# Editing an antibody Fv against a GrpB family protein

The target is a GrpB family protein from the Terrabacteria group: MADQVEIVDYEPAWPAMFTDLGAGLRTALGDVAARIDHIGSTSVPGLAAKPVIDIQISVQSFDPLDAFRMPLEALGFVYRADNPERTKRYFRETPGRRRTHVHVRQLGSFSQQFPLLFRDFLRSHPAAAAEYAAVKRRCAAQFRGDRHGYVEAKDPFVWEIIRRADAWAQHTGWTTGPSDA

The starting Fv, with its heavy chain (HC) and light chain (LC) each numbered sequentially: VH: EVQLQESGPSLVKPSQTLSLTCSVTGDSITSGSWSWIRKFPGNKLEYMGYINRDGVINYHPSLKSRISITRDTSKNQYYLQLNSVTTEDTATYYCARLTYGYWGQGTSVTVSS VL: DIVLTQSPATLSVTPGDSVSLSCRASQSVYAVLHWYQQKSHESPRLLIKYASNLVSGIPSRFSGSGSGTDFTLSINSVETEDFGMYFCQQNERLPLTFGGGTKLEIK

Predicted complex (target, then binder):
């Protein structure tokens, strides 16, 4: 069961879980964290999701690494130096704790802006969120036990959502709001 | 090199407002979070509050009803106001950038008639 | 508020002795605990951050350990310049809190 992709109904407690995690992160990171944001599907009210709290920490620079690694490790997060995605630094929860994925990204980069635009669009567009939930459930059923296949199968829809979100941003003048934490 | 310097009166009468200024050089006060801490006679340290880069404020709950922290970004200064002081507010007051362990020299304030 | 209790309140030693100072938190602060030194008429000086990380420029005779609720600052072979007050400070949860301090004094 360790690698099963499970999509669950939206849990109303997810925002409170982020709020608690974010308070500890903001206190420990202080000025190093330009932003601390709830991202991913658990950040969209009503959206069925994997039960994972995704947190984005925006920093001015990845260097020195210890500027954010020390406080994150002091809070019990585990650095995943083996993660191949070079546009972020990735941390996971202490084993046995609630699944929490921490993504450290450089402020102002495309990789840092992408999750915020995606989230904000879905928050504003319940029909798109419902569509995305249906795609995720279909992909999870088709790729049960195959996390990589699940991610690849849903990528085209994620890009479709982002193209729609970008058009929406052009219309409304979207910019990021205040930091969540 | 970041430097912090407290300034203000050394003597304040009970029931008055204590007003202190922290002057910052070497960095902009909009670059991070800036705190006020005080040390009582007997060497007890108390965090009072901070103002962050966006102007968002946190106060120690025990002080919330009478404390104000503000800033003037054009002067690169931030301020402490503590209303309705009593002799129990006699302390050395520090401004600090706690993230990096930078502290001002401290200013001694006595509250007495 | 998270209460930090430091012990002993006073520690009298001879230069060259090795000592340990204790800080106990009323609830887990994970490893988000810092140690300060304050000598007479000086501002606090940060020694150790995040329980065990020695700050640049601080002598290697200082070290820190612990996590959760129990923390220790150790000084290997105390020097005359080390006498003064030592405070722990937690940075895990607001309001930030300090320990009551340990006075390290000459025997």

Every structure here, and every gain, loss or tie, is a computed prediction rather than a measurement.

## Round 1

HC takes two edits, S to V at position 33 and Y to K at position 100, and the design ranks far lower than its parent, the starting Fv. In CDR-H1, HC S33 hydrogen-bonds to target D31 through both backbone and side chain, while HC Y100 has no steady contact. The edited Fv cannot be placed reliably on the target. Losing the serine hydroxyl beside an aspartate is a plausible cause, but the lysine may share the blame. Neither edit is kept.

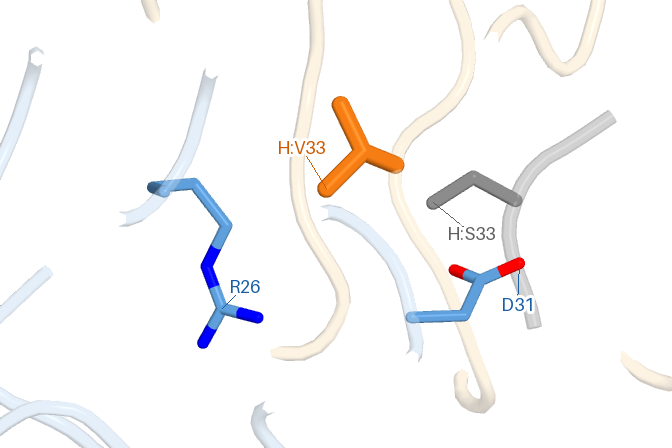
S to V at HC position 33 near target R26 and D31, with the old side chain in gray, the new one in orange and target residues in blue. Dashes in these pictures mark polar contacts in a single prediction; the text follows the consensus of the predictions, so the two can differ.

## Round 2

The edit Y to L at LC position 30 is predicted to be helpful. In CDR-L1, the tyrosine rests against target L75 and hydrogen-bonds to target R97. Leucine gives up that bond and keeps the L75 contact, while LC N91 gains a hydrogen bond to the backbone of target A28. The inference is that a well-fitted nonpolar contact with this helical leucine is worth more than the polar reach of tyrosine. This design becomes the parent.

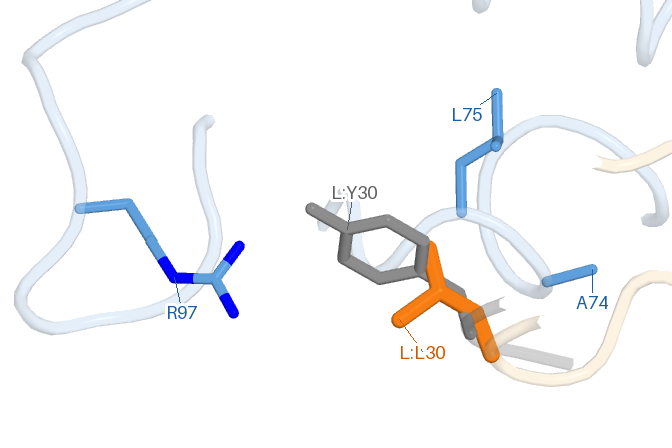
Y to L at LC position 30, with target A74, L75 and R97.

## Round 3

With L to I at LC position 30, the modelled interface deteriorates sharply. Isoleucine still meets target L75 and also reaches target A74. Elsewhere, HC R53 settles against target A34 and HC R97 against target D31. These added contacts do not explain the drop. Isoleucine branches closer to the backbone than leucine and may sit less comfortably in the loop, despite having the same size. LC L30 stays.

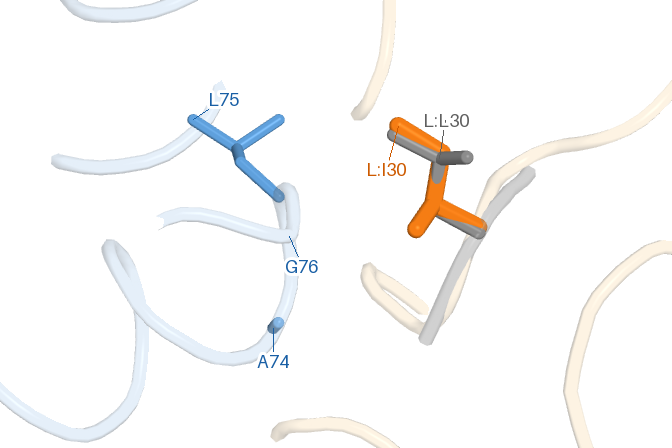
L to I at LC position 30, beside target A74, L75 and G76.

## Round 4

This round pairs S to R at HC position 31 with E to Y at LC position 92, and the result ranks higher. HC S31 has no steady contact, and the arginine only grazes target D31. In CDR-L3, LC E92 just brushes target T27, whereas the tyrosine lies against target G24 and L75. Its neighbour LC R93 gains a salt bridge to target D20 and a hydrogen bond to that residue's backbone.

Both edits make the binder more positive, which may suit a site containing target D20 and D31, though neither can be credited alone. Both are carried forward.

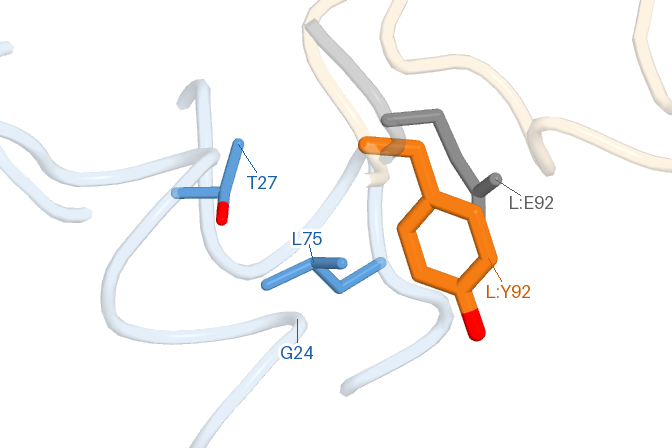
E to Y at LC position 92, with target G24, T27 and L75.

## Round 5

Together, Y to L at HC position 100 and N to F at LC position 53 are expected to hurt. HC Y100 skims target D31 and V32, and leucine holds no steady contact there. LC F53 lies against target M70, as the asparagine does. LC L94 gains contact with target T27, but HC T99 loses its hydrogen bond and packing with target D31, and LC Y50 loses its bond to the backbone of target A28.

The HC tyrosine may help hold CDR-H3 in position, although the paired edits leave that uncertain. The parent is unchanged.

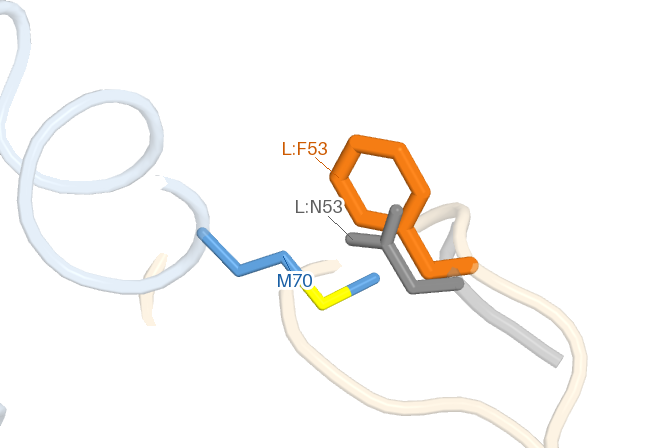
N to F at LC position 53, next to target M70.

## Round 6

Changing K to F at LC position 49 is predicted to be very harmful. This framework lysine makes only glancing contact with target M70, and phenylalanine sits more fully against it. Aromatic rings often pair well with methionine, so the contacts do not account for the result. The lost positive charge or the added bulk beside CDR-L2 could be responsible. The lysine is retained.

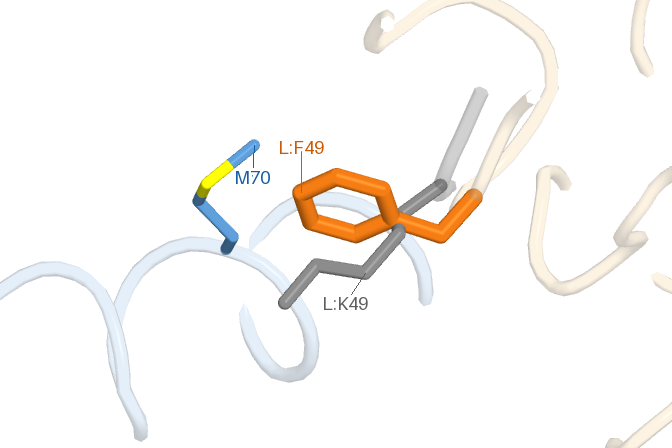
K to F at LC position 49, next to target M70.

## Round 7

After N to D at LC position 91, the design ranks lower. The CDR-L3 asparagine hydrogen-bonds to the backbone of target T27, while aspartate only brushes target T27 and A28. LC R93 also loses its bond to the backbone of target D20. An amide can donate a hydrogen bond to a backbone carbonyl and a carboxylate cannot, which probably explains why so similar a shape is a poor substitute. The edit is dropped.

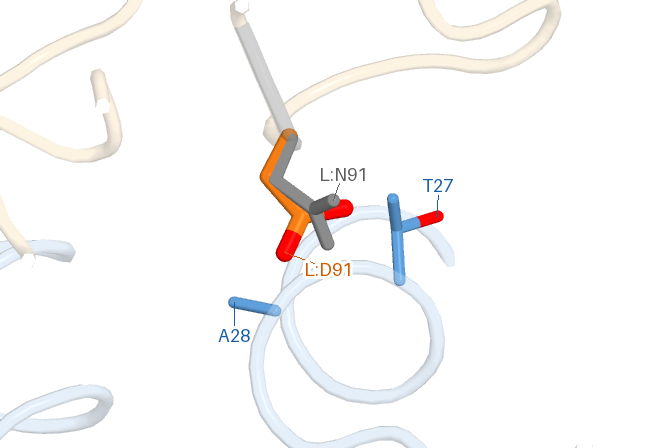
N to D at LC position 91, with target T27 and A28.

## Round 8

The edit is L to D at LC position 94, and the modelled interface deteriorates. Either side chain makes only marginal contact with target T27. The losses appear nearby in CDR-L3, where LC Y92 leaves target G24 and LC R93 loses its bond to the backbone of target D20. A negative charge may unsettle a loop that faces an acidic target residue. The parent keeps its leucine.

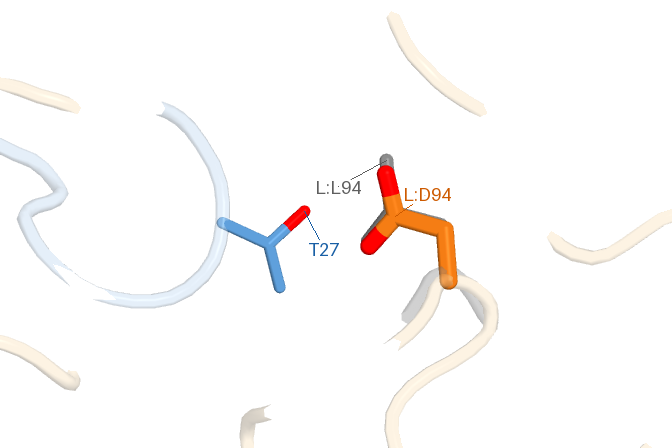
L to D at LC position 94, beside target T27.

## Round 9

An edit of R to T at HC position 97 is predicted to be harmful. The CDR-H3 arginine forms a salt bridge with target D31, and the short, neutral threonine has no steady contact. HC T99 also lets go of target D31, and LC Y50 loses its bond to the backbone of target A28.

HC R53 picks up contact with target D31, including a hydrogen bond, and LC L94 meets target T27. These gains apparently cannot replace the charge pair and the contacts lost with it. HC R97 stays.

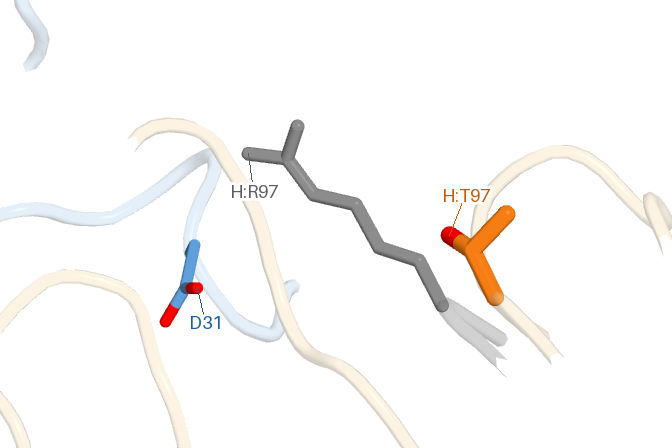
R to T at HC position 97, with target D31.

## Round 10

Two LC edits, L to Q at position 30 and R to N at position 93, rank far below the parent. Glutamine keeps the contact with target L75 and adds a hydrogen bond to its backbone. Asparagine gives up the arginine's salt bridge and hydrogen bond with target D20 and merely grazes target T27, while LC Y92 comes away from target G24.

The lost charge pair is a likely cost, as is placing a polar amide against a leucine, but this round cannot separate them. Both edits are discarded.

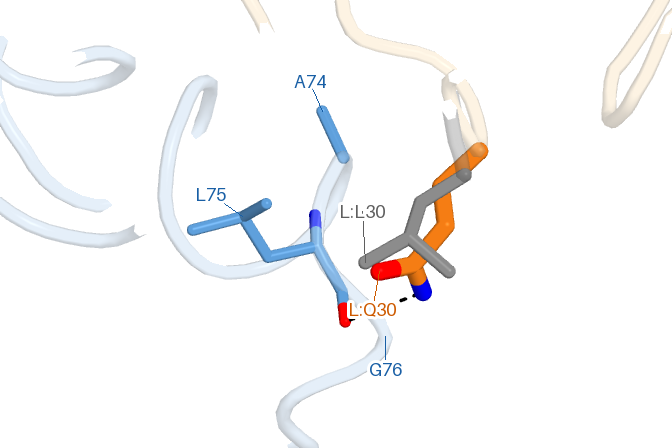
L to Q at LC position 30, with target A74, L75 and G76.

## Round 11

Going from A to V at LC position 31 is expected to hurt badly. The CDR-L1 alanine nestles against target A74, and their backbones share a hydrogen bond. With valine, the model finds no dependable arrangement of the complex. Backbone pairing requires a close approach, and a side chain that branches so near the main chain probably obstructs it. Alanine remains.

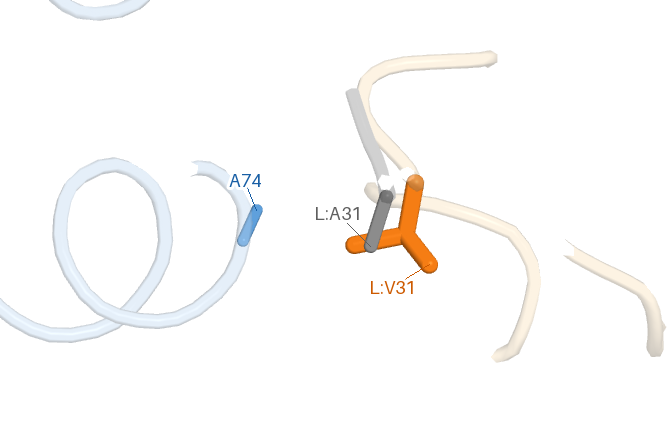
A to V at LC position 31, beside target A74.

## Round 12

When LC takes K to N at position 49 and Y to S at position 92, the modelled interface deteriorates markedly. Asparagine, like lysine, hardly reaches target M70. Serine loses the tyrosine's contacts with target G24 and L75 and only skims target T27. LC R93 loses both its salt bridge and its hydrogen bond to target D20.

Either edit could be responsible. As in round 6, a large drop accompanies removal of LC K49, so that lysine may matter more than its slight contact suggests. The parent stands.

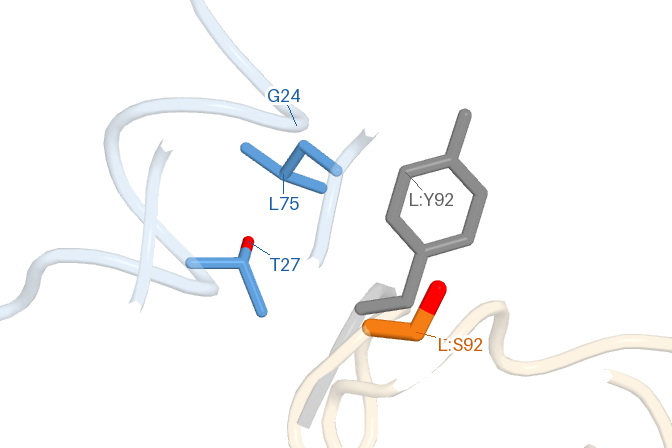
Y to S at LC position 92, with target G24, T27 and L75.

## Round 13

The variant with T to S at HC position 99 ranks lower. In CDR-H3, threonine rests against target D31 and hydrogen-bonds to its backbone. Serine retains a hydroxyl, yet makes only faint contact with that residue. The threonine methyl group likely supplies packing and helps keep the hydroxyl aimed at its partner. The edit is not kept.

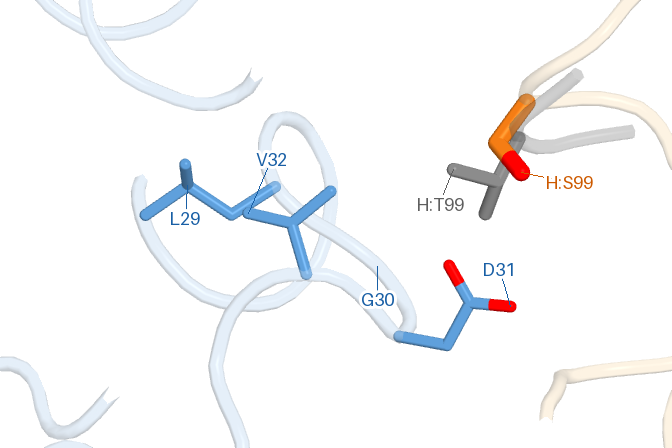
T to S at HC position 99, with target L29, G30, D31 and V32.

## Round 14

With V to R at HC position 56, the modelled interface improves. The CDR-H2 valine has no steady contact, whereas arginine hydrogen-bonds to the backbone of target S179, in the loop at the end of the target chain. Its length probably makes this reach possible, and its charge may suit the adjacent target D180, although no salt bridge is seen.

LC L94 also gains contact with target T27. In exchange, HC S33 loses its side-chain bond to target D31, LC Y92 leaves target G24, and LC R93 loses its bond to the backbone of target D20. This design is the new parent.

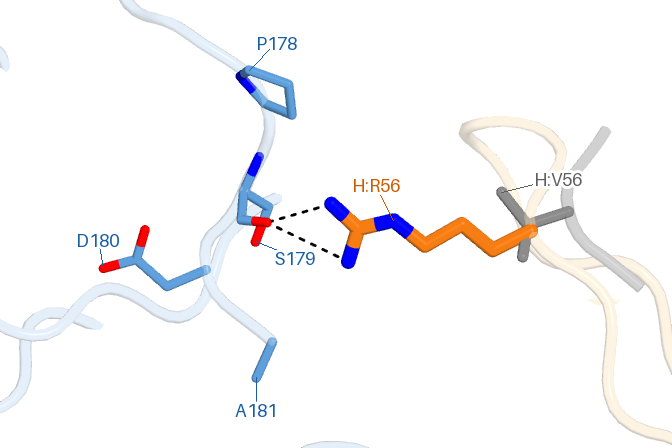
V to R at HC position 56, with target P178, S179, D180 and A181.

## Round 15

The edit V to I at LC position 32 is predicted to be strongly harmful. The CDR-L1 valine fits among target A28, A74 and L75. Isoleucine keeps the latter pair but loses target A28, and the backbone bond between LC A31 and target A74 disappears. HC S33 regains its side-chain bond to target D31. The extra carbon seems to overfill a snug space between helices and push the loop off its backbone pairing. Valine is retained.

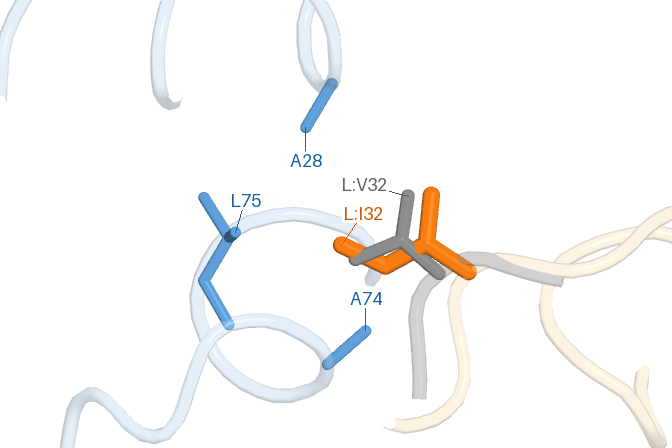
V to I at LC position 32, among target A28, A74 and L75.

## Round 16

Changing A to N at LC position 31 is expected to hurt. Asparagine preserves both the backbone bond and the packing with target A74, and HC S33 recovers its side-chain bond to target D31, so the contacts offer no clear cause. Taken with round 11, the result suggests a tight spot that accommodates asparagine at some cost but favors the smaller alanine. The parent is unchanged.

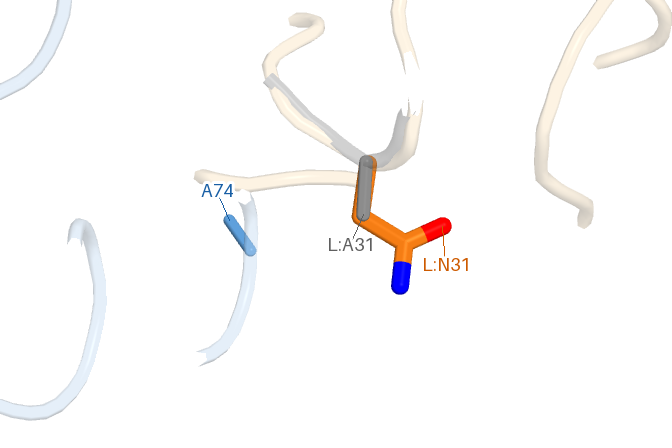
A to N at LC position 31, beside target A74.

## Round 17

The edit Y to A at LC position 92 is predicted to be harmless, ranking about level with the parent. Tyrosine leans on target L75, while alanine only brushes target T27. The ring therefore appears to add little in this parent, where it has already left target G24. The gain in round 4 may owe something to removing the glutamate or adding HC R31, though neither is tested alone. With no advantage to alanine, the tyrosine stays.

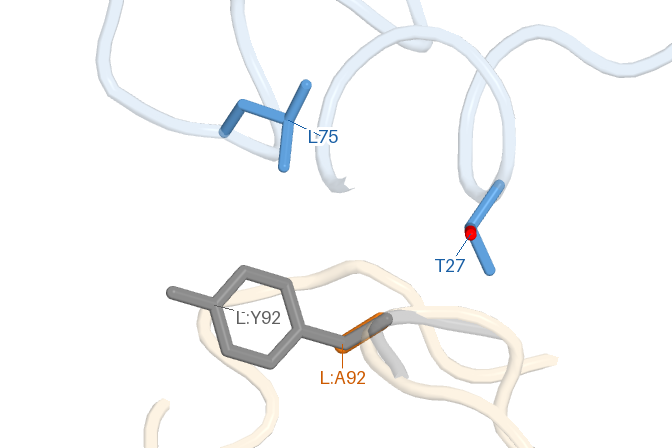
Y to A at LC position 92, with target T27 and L75.

## The best design

The best design overall is the parent made in round 14: VH: EVQLQESGPSLVKPSQTLSLTCSVTGDSITRGSWSWIRKFPGNKLEYMGYINRDGRINYHPSLKSRISITRDTSKNQYYLQLNSVTTEDTATYYCARLTYGYWGQGTSVTVSS VL: DIVLTQSPATLSVTPGDSVSLSCRASQSVLAVLHWYQQKSHESPRLLIKYASNLVSGIPSRFSGSGSGTDFTLSINSVETEDFGMYFCQQNYRLPLTFGGGTKLEIK

It carries S to R at position 31 and V to R at position 56 in HC, with Y to L at position 30 and E to Y at position 92 in LC. It ranks far higher than the starting Fv, and its interface is predicted with confidence.

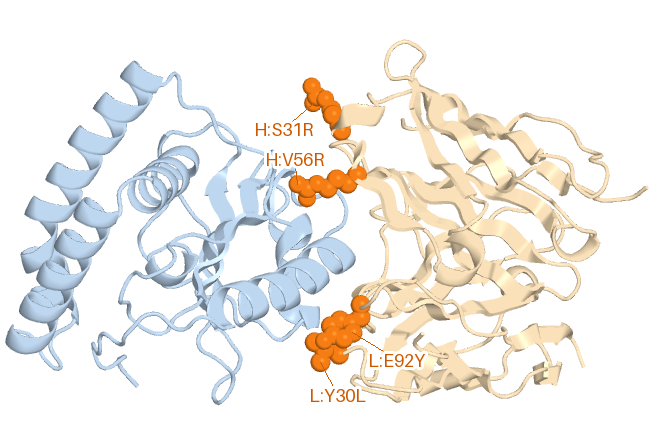
The whole final complex, with the target in pale blue, the binder in pale orange and the side chains that differ from the start as orange spheres.

## What this target wants from a binder

Against the helical patch of target A28, A74 and L75, the predictions favor closely fitted nonpolar side chains: leucine at LC 30, alanine at LC 31 and valine at LC 32. Shape appears to matter as much as hydrophobicity, since even conservative edits at these positions rank far lower. LC Y50 and N53 extend the modelled contact to target M70, though neither is edited alone. At LC 91, asparagine is favored, probably as a donor to the backbone of target T27.

Around target D31, the predictions favor arginine at HC 97 for the salt bridge and threonine at HC 99 for hydrogen bonding and packing, with HC S33 and R53 supplying further hydrogen bonds. A long, basic side chain at HC 56 extends the interface to target S179.

The predictions argue against aspartate at LC 91 or 94, added bulk at LC 31 or 32, and isoleucine at LC 30. They also favor keeping LC K49 and, less certainly, LC R93, while LC 92 accepts either tyrosine or alanine. An added contact is not enough to expect tighter binding here, as several edits gain one and still rank lower.